Our target was ATP synthase subunit delta from Lactobacillus johnsonii.

Target sequence: MALSREEIASRYSKALFAYAQDANSLDAVHEDMNVLLQVAKENPDMLRLLSDPIIRKNQKEEFLSSFSDKFSSETKNFLDFLLEYRRFESLTAIIEAFNTLYDEYKNIASGTAVSAIKLNEDELSRISQAYAKKYGFKELILTNKVDPSILGGIILKVGDRIIDGSIRTRLQQIREQLIENR

Starting minibinder sequence: SDDDEDRERRRRRFARVLGGGPGAEEKLEIFDLIMNAAPAFIRLVRDHPDDAIDPDYSEEDRERDERNERRVEGADLETPKEAFRNPKLNSD

In silico complex, binder last:
Amino acid sequence: MALSREEIASRYSKALFAYAQDANSLDAVHEDMNVLLQVAKENPDMLRLLSDPIIRKNQKEEFLSSFSDKFSSETKNFLDFLLEYRRFESLTAIIEAFNTLYDEYKNIASGTAVSAIKLNEDELSRISQAYAKKYGFKELILTNKVDPSILGGIILKVGDRIIDGSIRTRLQQIREQLIENR
Amino acid sequence: SDDDEDRERRRRRFARVLGGGPGAEEKLEIFDLIMNAAPAFIRLVRDHPDDAIDPDYSEEDRERDERNERRVEGADLETPKEAFRNPKLNSD
């Protein structure tokens, strides 16, 4: 059963992502993929020739080896894989699918924590981690805005979502939710 | 030359995409390296086909390569990941 071009890109990008994640090199591989994406865009014949079986494998290996050691070892192995299985025609599609997975994984939200008094770094970190865990974000970056008029508690604004933990009822609701998500 | 100006223009464009920072210079160096190597590879194939082309590539070689491709295509996620660790694992 032959896979479509989209299925190949989906399968190989997931495998590359899992491989890079296991190696703790996801950020490095992502940077490498963006270099490869750009040079492939600037040199469209490069991918065609790398995929052409009539071109001697040793010439392709010499070409790749002229730069592949500058990449992470995971990226080097990925390039060797593409050569061995003649998937260089799919390089751009695989990278684009990998970058979508990377962006979803790095799903970094930004928000504002409004409080009556300044929050310390540890308090902000706890709120960020609890929110990210509860809503499936990798990370939440919080800016603290001090507004004494809320009297007490925390109002958390993230995108379109507002979680209002004003003094009247917030201790019970916020404490239960944040403790539950620790 | 025009080629040198084109490469410098493309380099500056990519540098803006990278945004700067400690790792950006390292990636620019790799970009520059490939932007020099890729045209040379393309010219080798175009201008010196006797050095670049395998005249003995057979139908048997094509069939072997297609079997290897299908084997990896049919695998689950873990099988392709293992092939990245050892590209020879699933080839003839």

Every structure here, and every gain, loss or tie in binding, was computed rather than measured.

The first mutant, p.Ile30Phe with p.Asn90Val, was expected to weaken binding. The binder's Phe30 still met target Lys70 and Phe71 and added Val35 and Phe67, while its Val90 settled against target Tyr85. These extra contacts didn't explain the drop. The starting design remained our incumbent, the best so far and the parent of the next mutant.

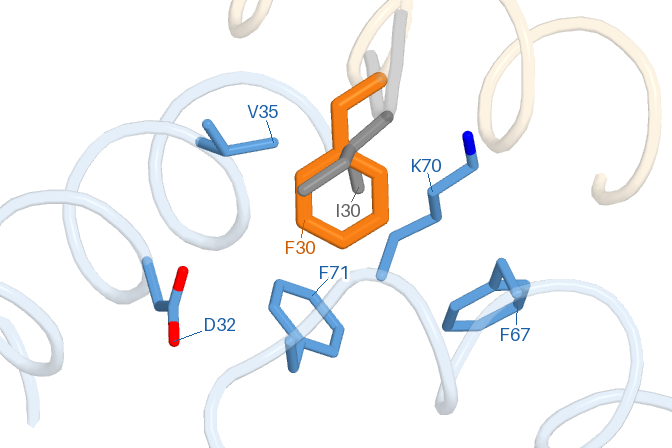
Here is p.Ile30Phe near target Val35, Phe67, Lys70 and Phe71, with the old side chain gray, the new one orange and target residues blue. In every panel, a dashed line is a polar contact in that particular model; a bond that most other predictions lack is treated as absent in the text.

The predicted effect of p.Arg10Lys with p.Ala52Asp, judged against the incumbent, was neutral. Binder position 10 traded its salt bridge with target Glu42 for a hydrogen bond to that residue's backbone. Binder Asp52 kept the backbone bond to target Arg56 and added a hydrogen bond to Gln59. Neither substitution was kept.

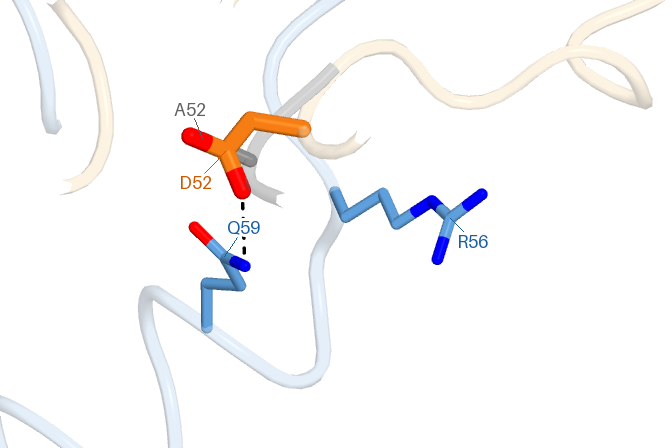
This is p.Ala52Asp beside target Arg56 and Gln59.

For p.Tyr57Val, the computed binding outlook was likely neutral. In the binder's central loop, tyrosine had rested on target Pro53, and valine touched the neighboring Ile54 instead. One nonpolar contact may have stood in for another, and the incumbent stayed.

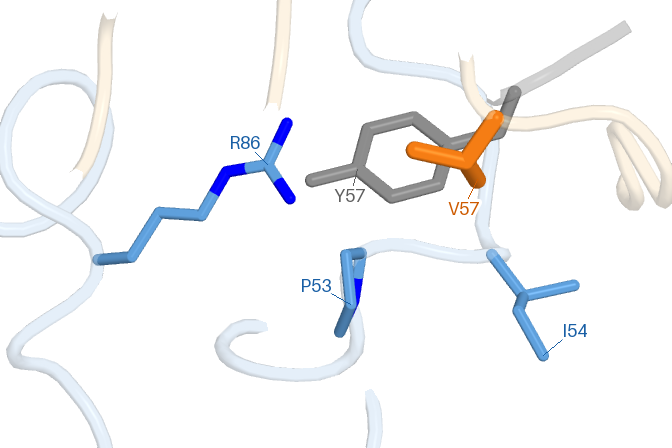
We see p.Tyr57Val with target Pro53, Ile54 and Arg86.

For the p.Ile53Asp mutant, the modelled strength of binding shrank sharply. The binder's isoleucine had lain against target Ile54, with a backbone hydrogen bond to Arg56. Aspartate held no lasting contact. A charge beside a hydrophobic partner probably unseated this part of the loop, and the substitution was dropped.

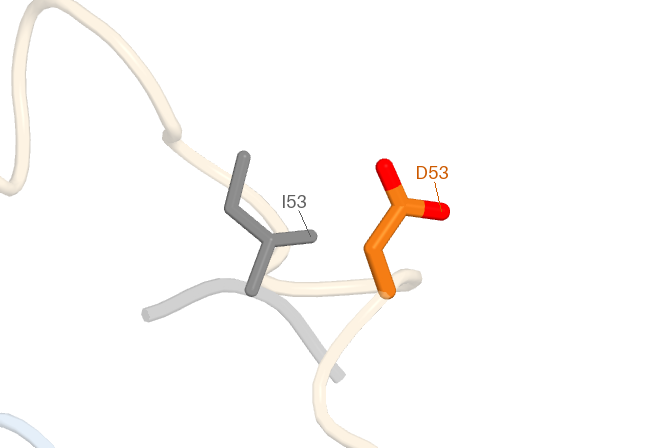
Here is p.Ile53Asp, with the old binder laid onto the new pose.

Predicted affinity for p.Tyr57Val with p.Val72Trp stayed about the same. This time binder Val57 found no stable partner. Trp72, in the binder's third helix, kept target Tyr12, Phe81 and Tyr85 as neighbors and gained hydrogen bonds to Tyr12 and, through its backbone, Arg11. That aromatic patch seemed to have room for a large ring, but the incumbent held.

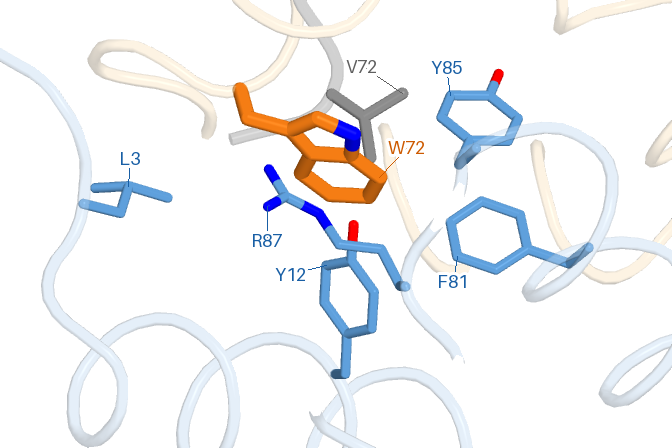
This is p.Val72Trp among target Tyr12, Phe81 and Tyr85.

The pair p.Asp65Tyr and p.Lys81Tyr was expected to leave binding as it was. Binder Tyr65 leaned on target Arg86, which aspartate had only grazed. Binder Tyr81 stayed against target Ala18 and Tyr19, replacing the salt bridge to Asp22 with a hydrogen bond, perhaps a fair exchange. Neither was carried forward.

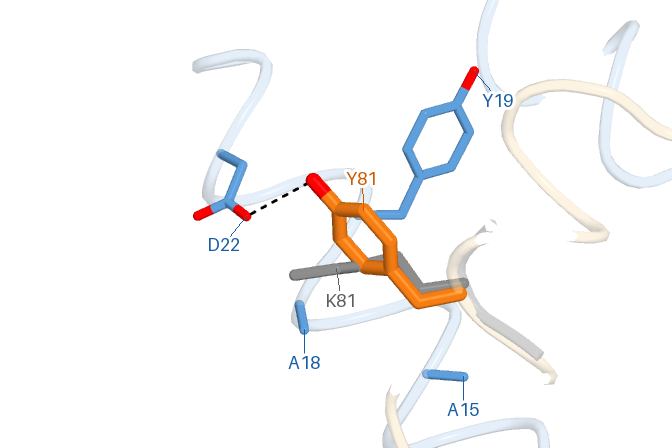
We see p.Lys81Tyr beside target Ala18, Tyr19 and Asp22.

The predicted effect of p.Arg10Ala with p.Asn90Leu was an improvement on the incumbent. Ala10, in the binder's first helix, still touched target Glu42 but gave up the salt bridge. In the binder's tail, Asn90 had only brushed target Tyr85, whereas leucine lay against it and made a backbone hydrogen bond. Leucine suits an aromatic surface, though we couldn't credit either substitution separately. Both entered the new incumbent.

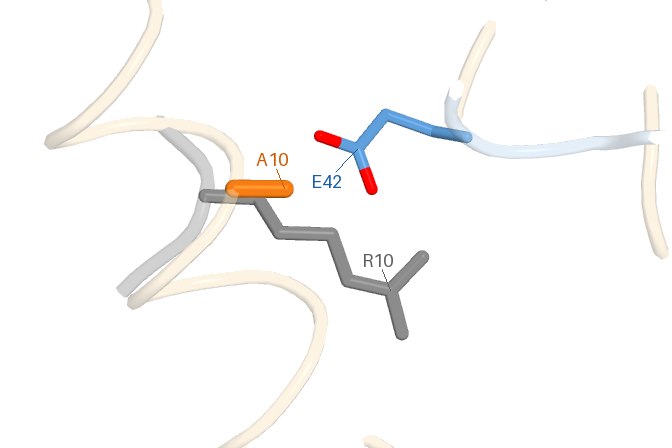
Here is p.Arg10Ala opposite target Glu42.

For p.Glu69Gln, the computed binding outlook was likely positive. On the binder's third helix, glutamate had formed a salt bridge with target Arg86. Glutamine instead hydrogen-bonded to the backbone of target Tyr85 and touched Arg87. An amide can donate a hydrogen bond where a carboxylate cannot, which may explain the gain. This mutant became the incumbent.

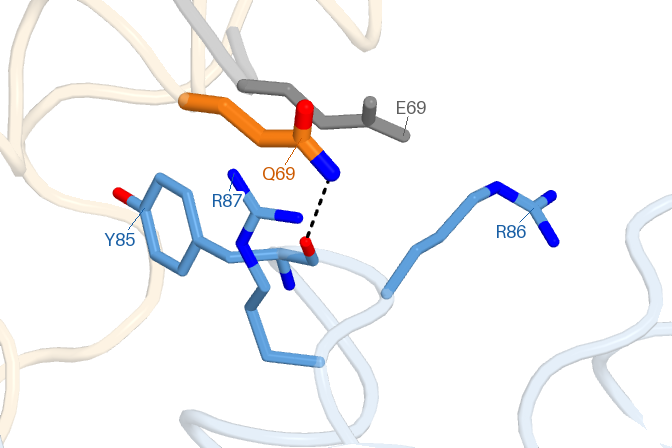
This is p.Glu69Gln with target Tyr85, Arg86 and Arg87.

For p.Pro39Arg with p.Glu73Asp, the modelled strength of binding persisted. Arg39, in the binder's second helix, formed a hydrogen bond to target Asn43, which proline had scarcely reached. The binder's shorter Asp73 fitted less closely against target Tyr12 but kept the hydrogen bond to it and the salt bridge with Arg87. The incumbent stood.

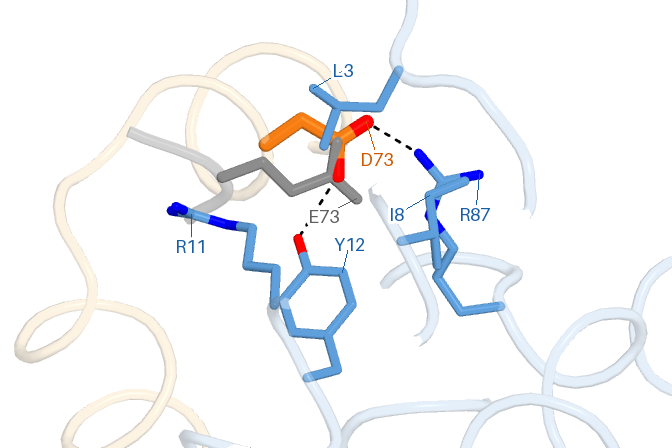
We see p.Glu73Asp near target Leu3, Tyr12 and Arg87.

Predicted affinity for p.Phe41Val with p.Val72Met went down. The binder's Phe41 had spanned target Leu49, Leu50, Gln59, Lys60 and Phe63, and valine reached only Leu49 and Phe63. Binder Met72 added contacts with target Arg11 and Tyr12. Removing the ring from a largely hydrophobic patch was the likelier cause, though it wasn't tested alone. Both were dropped.

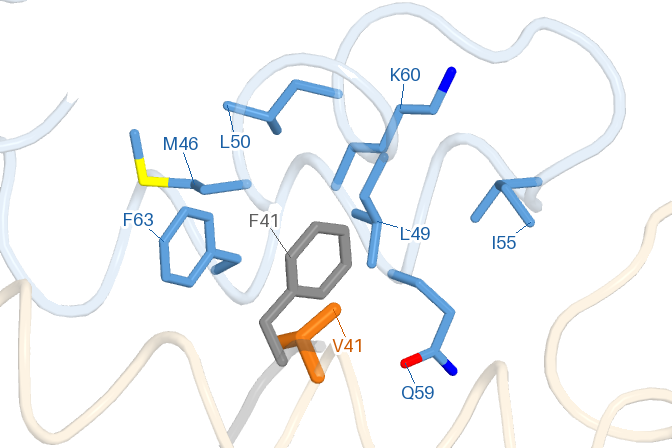
Here is p.Phe41Val among target Leu49, Leu50, Gln59, Lys60 and Phe63.

Together, p.Gly74Glu and p.Ala83Val were expected to leave binding unchanged. Binder Gly74 had been on the fringe of target Arg11, and glutamate found no regular partner. Val83, in the binder's fourth helix, met target Phe81 just as alanine had. Little changed at either site, and the incumbent remained.

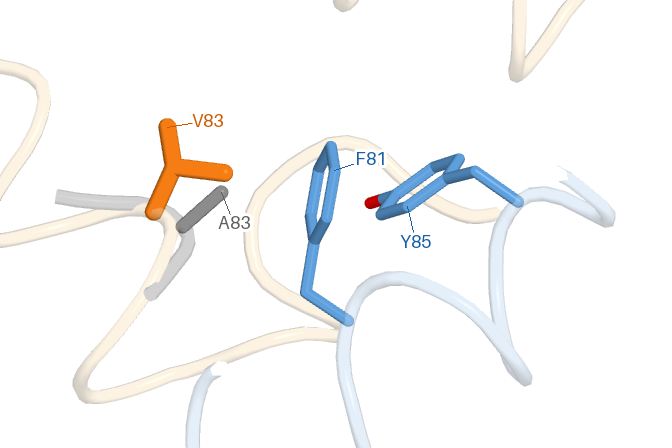
This is p.Ala83Val beside target Phe81 and Tyr85.

The predicted effect of p.Tyr57Gln with p.Ala83Met was a reduction in binding. Binder Gln57 lost target Pro53 and only skimmed Arg56 and Lys57. Binder Met83 reached both target Phe81 and Tyr85, while the binder's Val72 lost those same rings. Methionine may have crowded it out, but the loop substitution could also have mattered. Neither was kept.

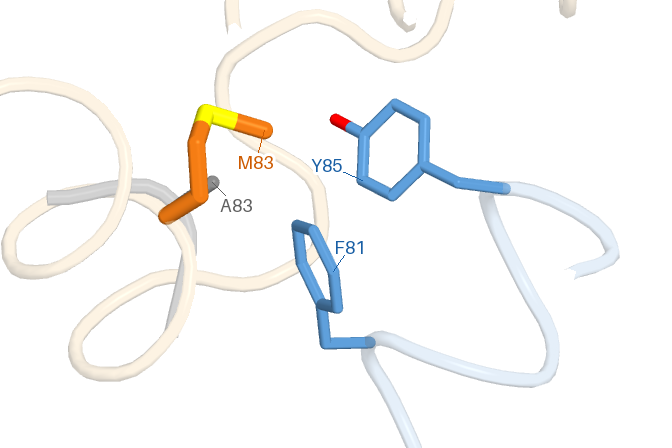
We see p.Ala83Met beside target Phe81 and Tyr85.

For p.Gly21Ser, the computed binding outlook was likely neutral. Neither residue at this binder loop position stayed in touch with the target, so the added hydroxyl presumably had nothing there to bond with. The incumbent was retained.

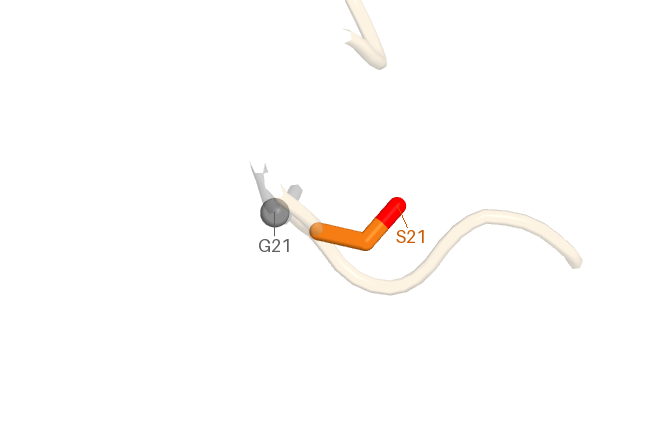
Here is p.Gly21Ser, with no target residue close enough to draw.

For p.Phe31Thr with p.Asp54Val, the modelled strength of binding fell steeply. The binder's Phe31 had pressed against target Gln38 and Val39, while threonine hardly reached the surface, and the binder's first helix shifted its contacts too. Binder Val54 kept its backbone bond to target Ile54 and lay against Ile54 and Arg56. That pointed to the missing ring, without isolating it. The pair was discarded.

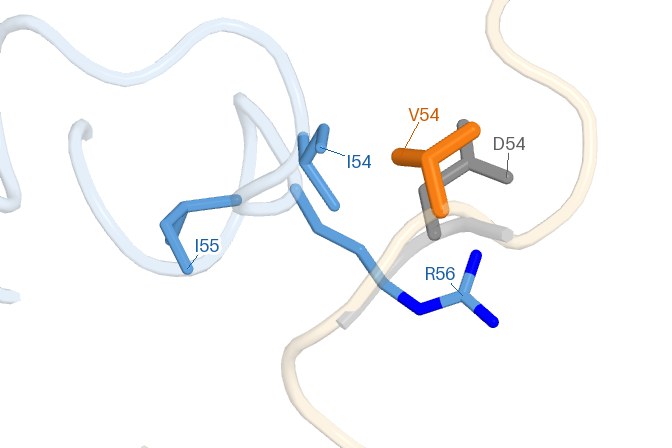
This is p.Asp54Val along target Ile54, Ile55 and Arg56.

Predicted affinity for p.Glu73Asp with p.Pro80Leu went up. Binder Asp73 kept the salt bridge with target Arg87, lost Tyr12 and gained a backbone hydrogen bond to Arg11. Leu80, in the binder's fourth helix, extended proline's contacts with target Tyr12 and Ala15 to include Phe81. Since Asp73 had already appeared in a neutral pair, fuller hydrophobic coverage by leucine was a plausible, unproven explanation. Both joined the incumbent.

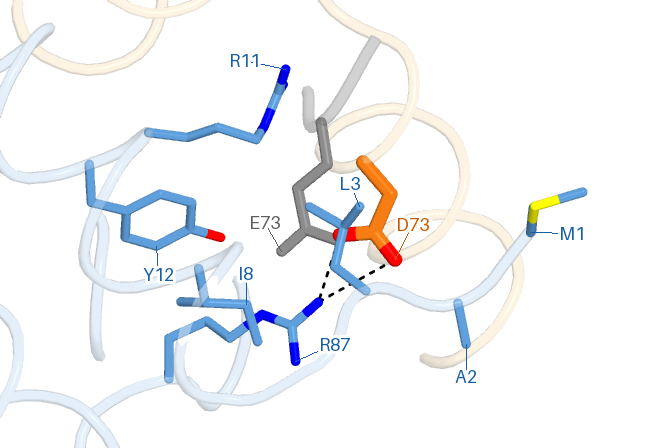
We see p.Glu73Asp with target Leu3, Arg11, Tyr12 and Arg87.

The combination of p.Val45Ile and p.Leu90Val was expected to leave binding about where it was. Binder Ile45 met the same target residues as valine, Leu49 and Ile55. Binder Val90 stayed on target Tyr85 but lost the backbone hydrogen bond. Both sites apparently tolerated another branched hydrophobic residue, and the incumbent stayed.

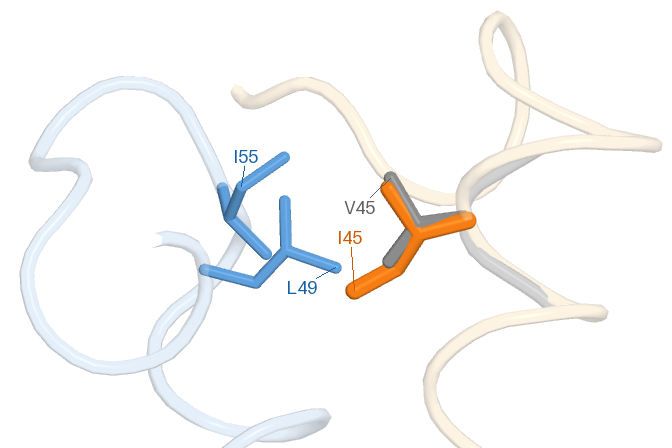
Here is p.Val45Ile near target Leu49 and Ile55.

The predicted effect of p.Phe14Leu, judged against the incumbent, was a slight improvement. Leucine touched target Asn34, Val35 and Gln38, as phenylalanine had. Nearby, binder Arg13 gained a hydrogen bond to target Gln38, and binder Val17 reached target Asn34, although binder Lys27 lost its salt bridge with target Glu31. The smaller side chain may have let the first helix settle differently. It was carried forward.

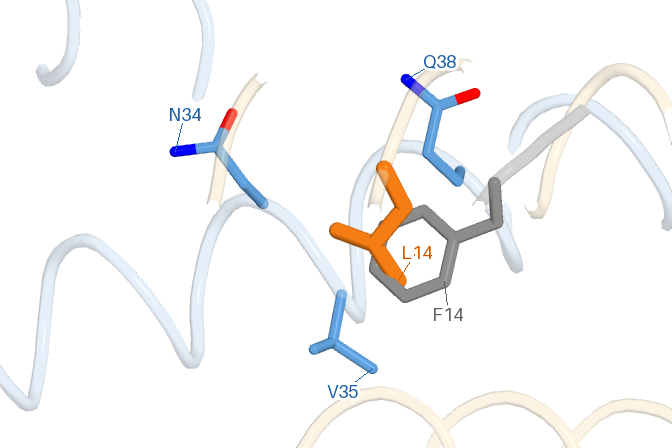
This is p.Phe14Leu against target Asn34, Val35 and Gln38.

For p.Ala52Asp alone, the computed binding outlook was likely negative. As before, the binder's aspartate kept the backbone bond to target Arg56 and added a hydrogen bond to Gln59. Elsewhere, binder Ala38 lost target Met46, and binder Arg46 gained a salt bridge with target Asp45 but approached the like-charged Arg48. The local contacts didn't explain the decline, and the earlier neutral pairing suggested that context mattered. Alanine stayed.

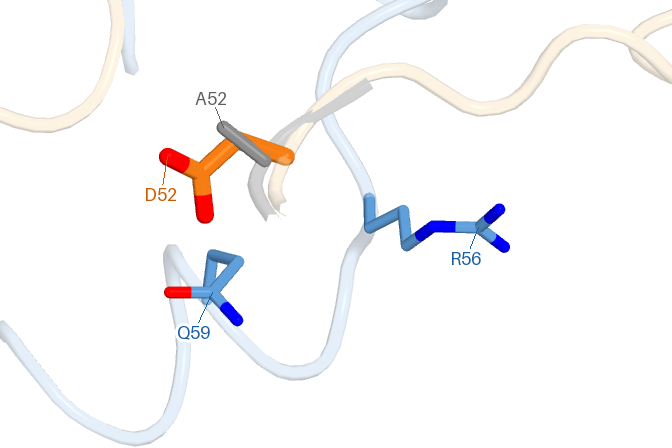
We see p.Ala52Asp with target Arg56 and Gln59.

The best design of the series carried p.Arg10Ala, p.Phe14Leu, p.Glu69Gln, p.Glu73Asp, p.Pro80Leu and p.Asn90Leu. Its predicted binding ranked far above the start, and its interface was modelled with confidence.

Final sequence: SDDDEDRERARRRLARVLGGGPGAEEKLEIFDLIMNAAPAFIRLVRDHPDDAIDPDYSEEDRERDERNQRRVDGADLETLKEAFRNPKLLSD

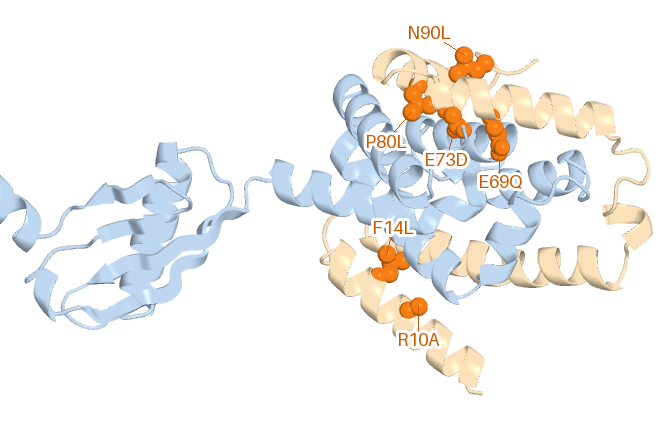
This is the whole final complex, with the target pale blue, the binder pale orange and side chains that differ from the start as orange spheres.

So what did this target want? The predictions favored a hydrophobic face on the binder's second helix, with Phe31, Ile34, Phe41 and Val45 covering target Val39, Leu49, Phe63 and Phe67. In the following loop, they favored nonpolar Ile53, flanked by backbone bonds to target Ile54 and Arg56. Around target Tyr12, Phe81 and Tyr85, they favored hydrophobic binder residues at 72, 80, 84 and 90, with a small one at 83. At the polar edge, the preference was for an amide at binder position 69, while either acid at 73 paired with target Arg87. On the binder's first helix, leucine had a slight edge at 14, and the salt bridge from position 10 was dispensable.

The clearest thing to avoid in the binder was aspartate at 53, with a milder, context-dependent warning at 52. Paired substitutions also argued, less directly, against shrinking the rings at 31 and 41, or placing phenylalanine at 30 or methionine at 83.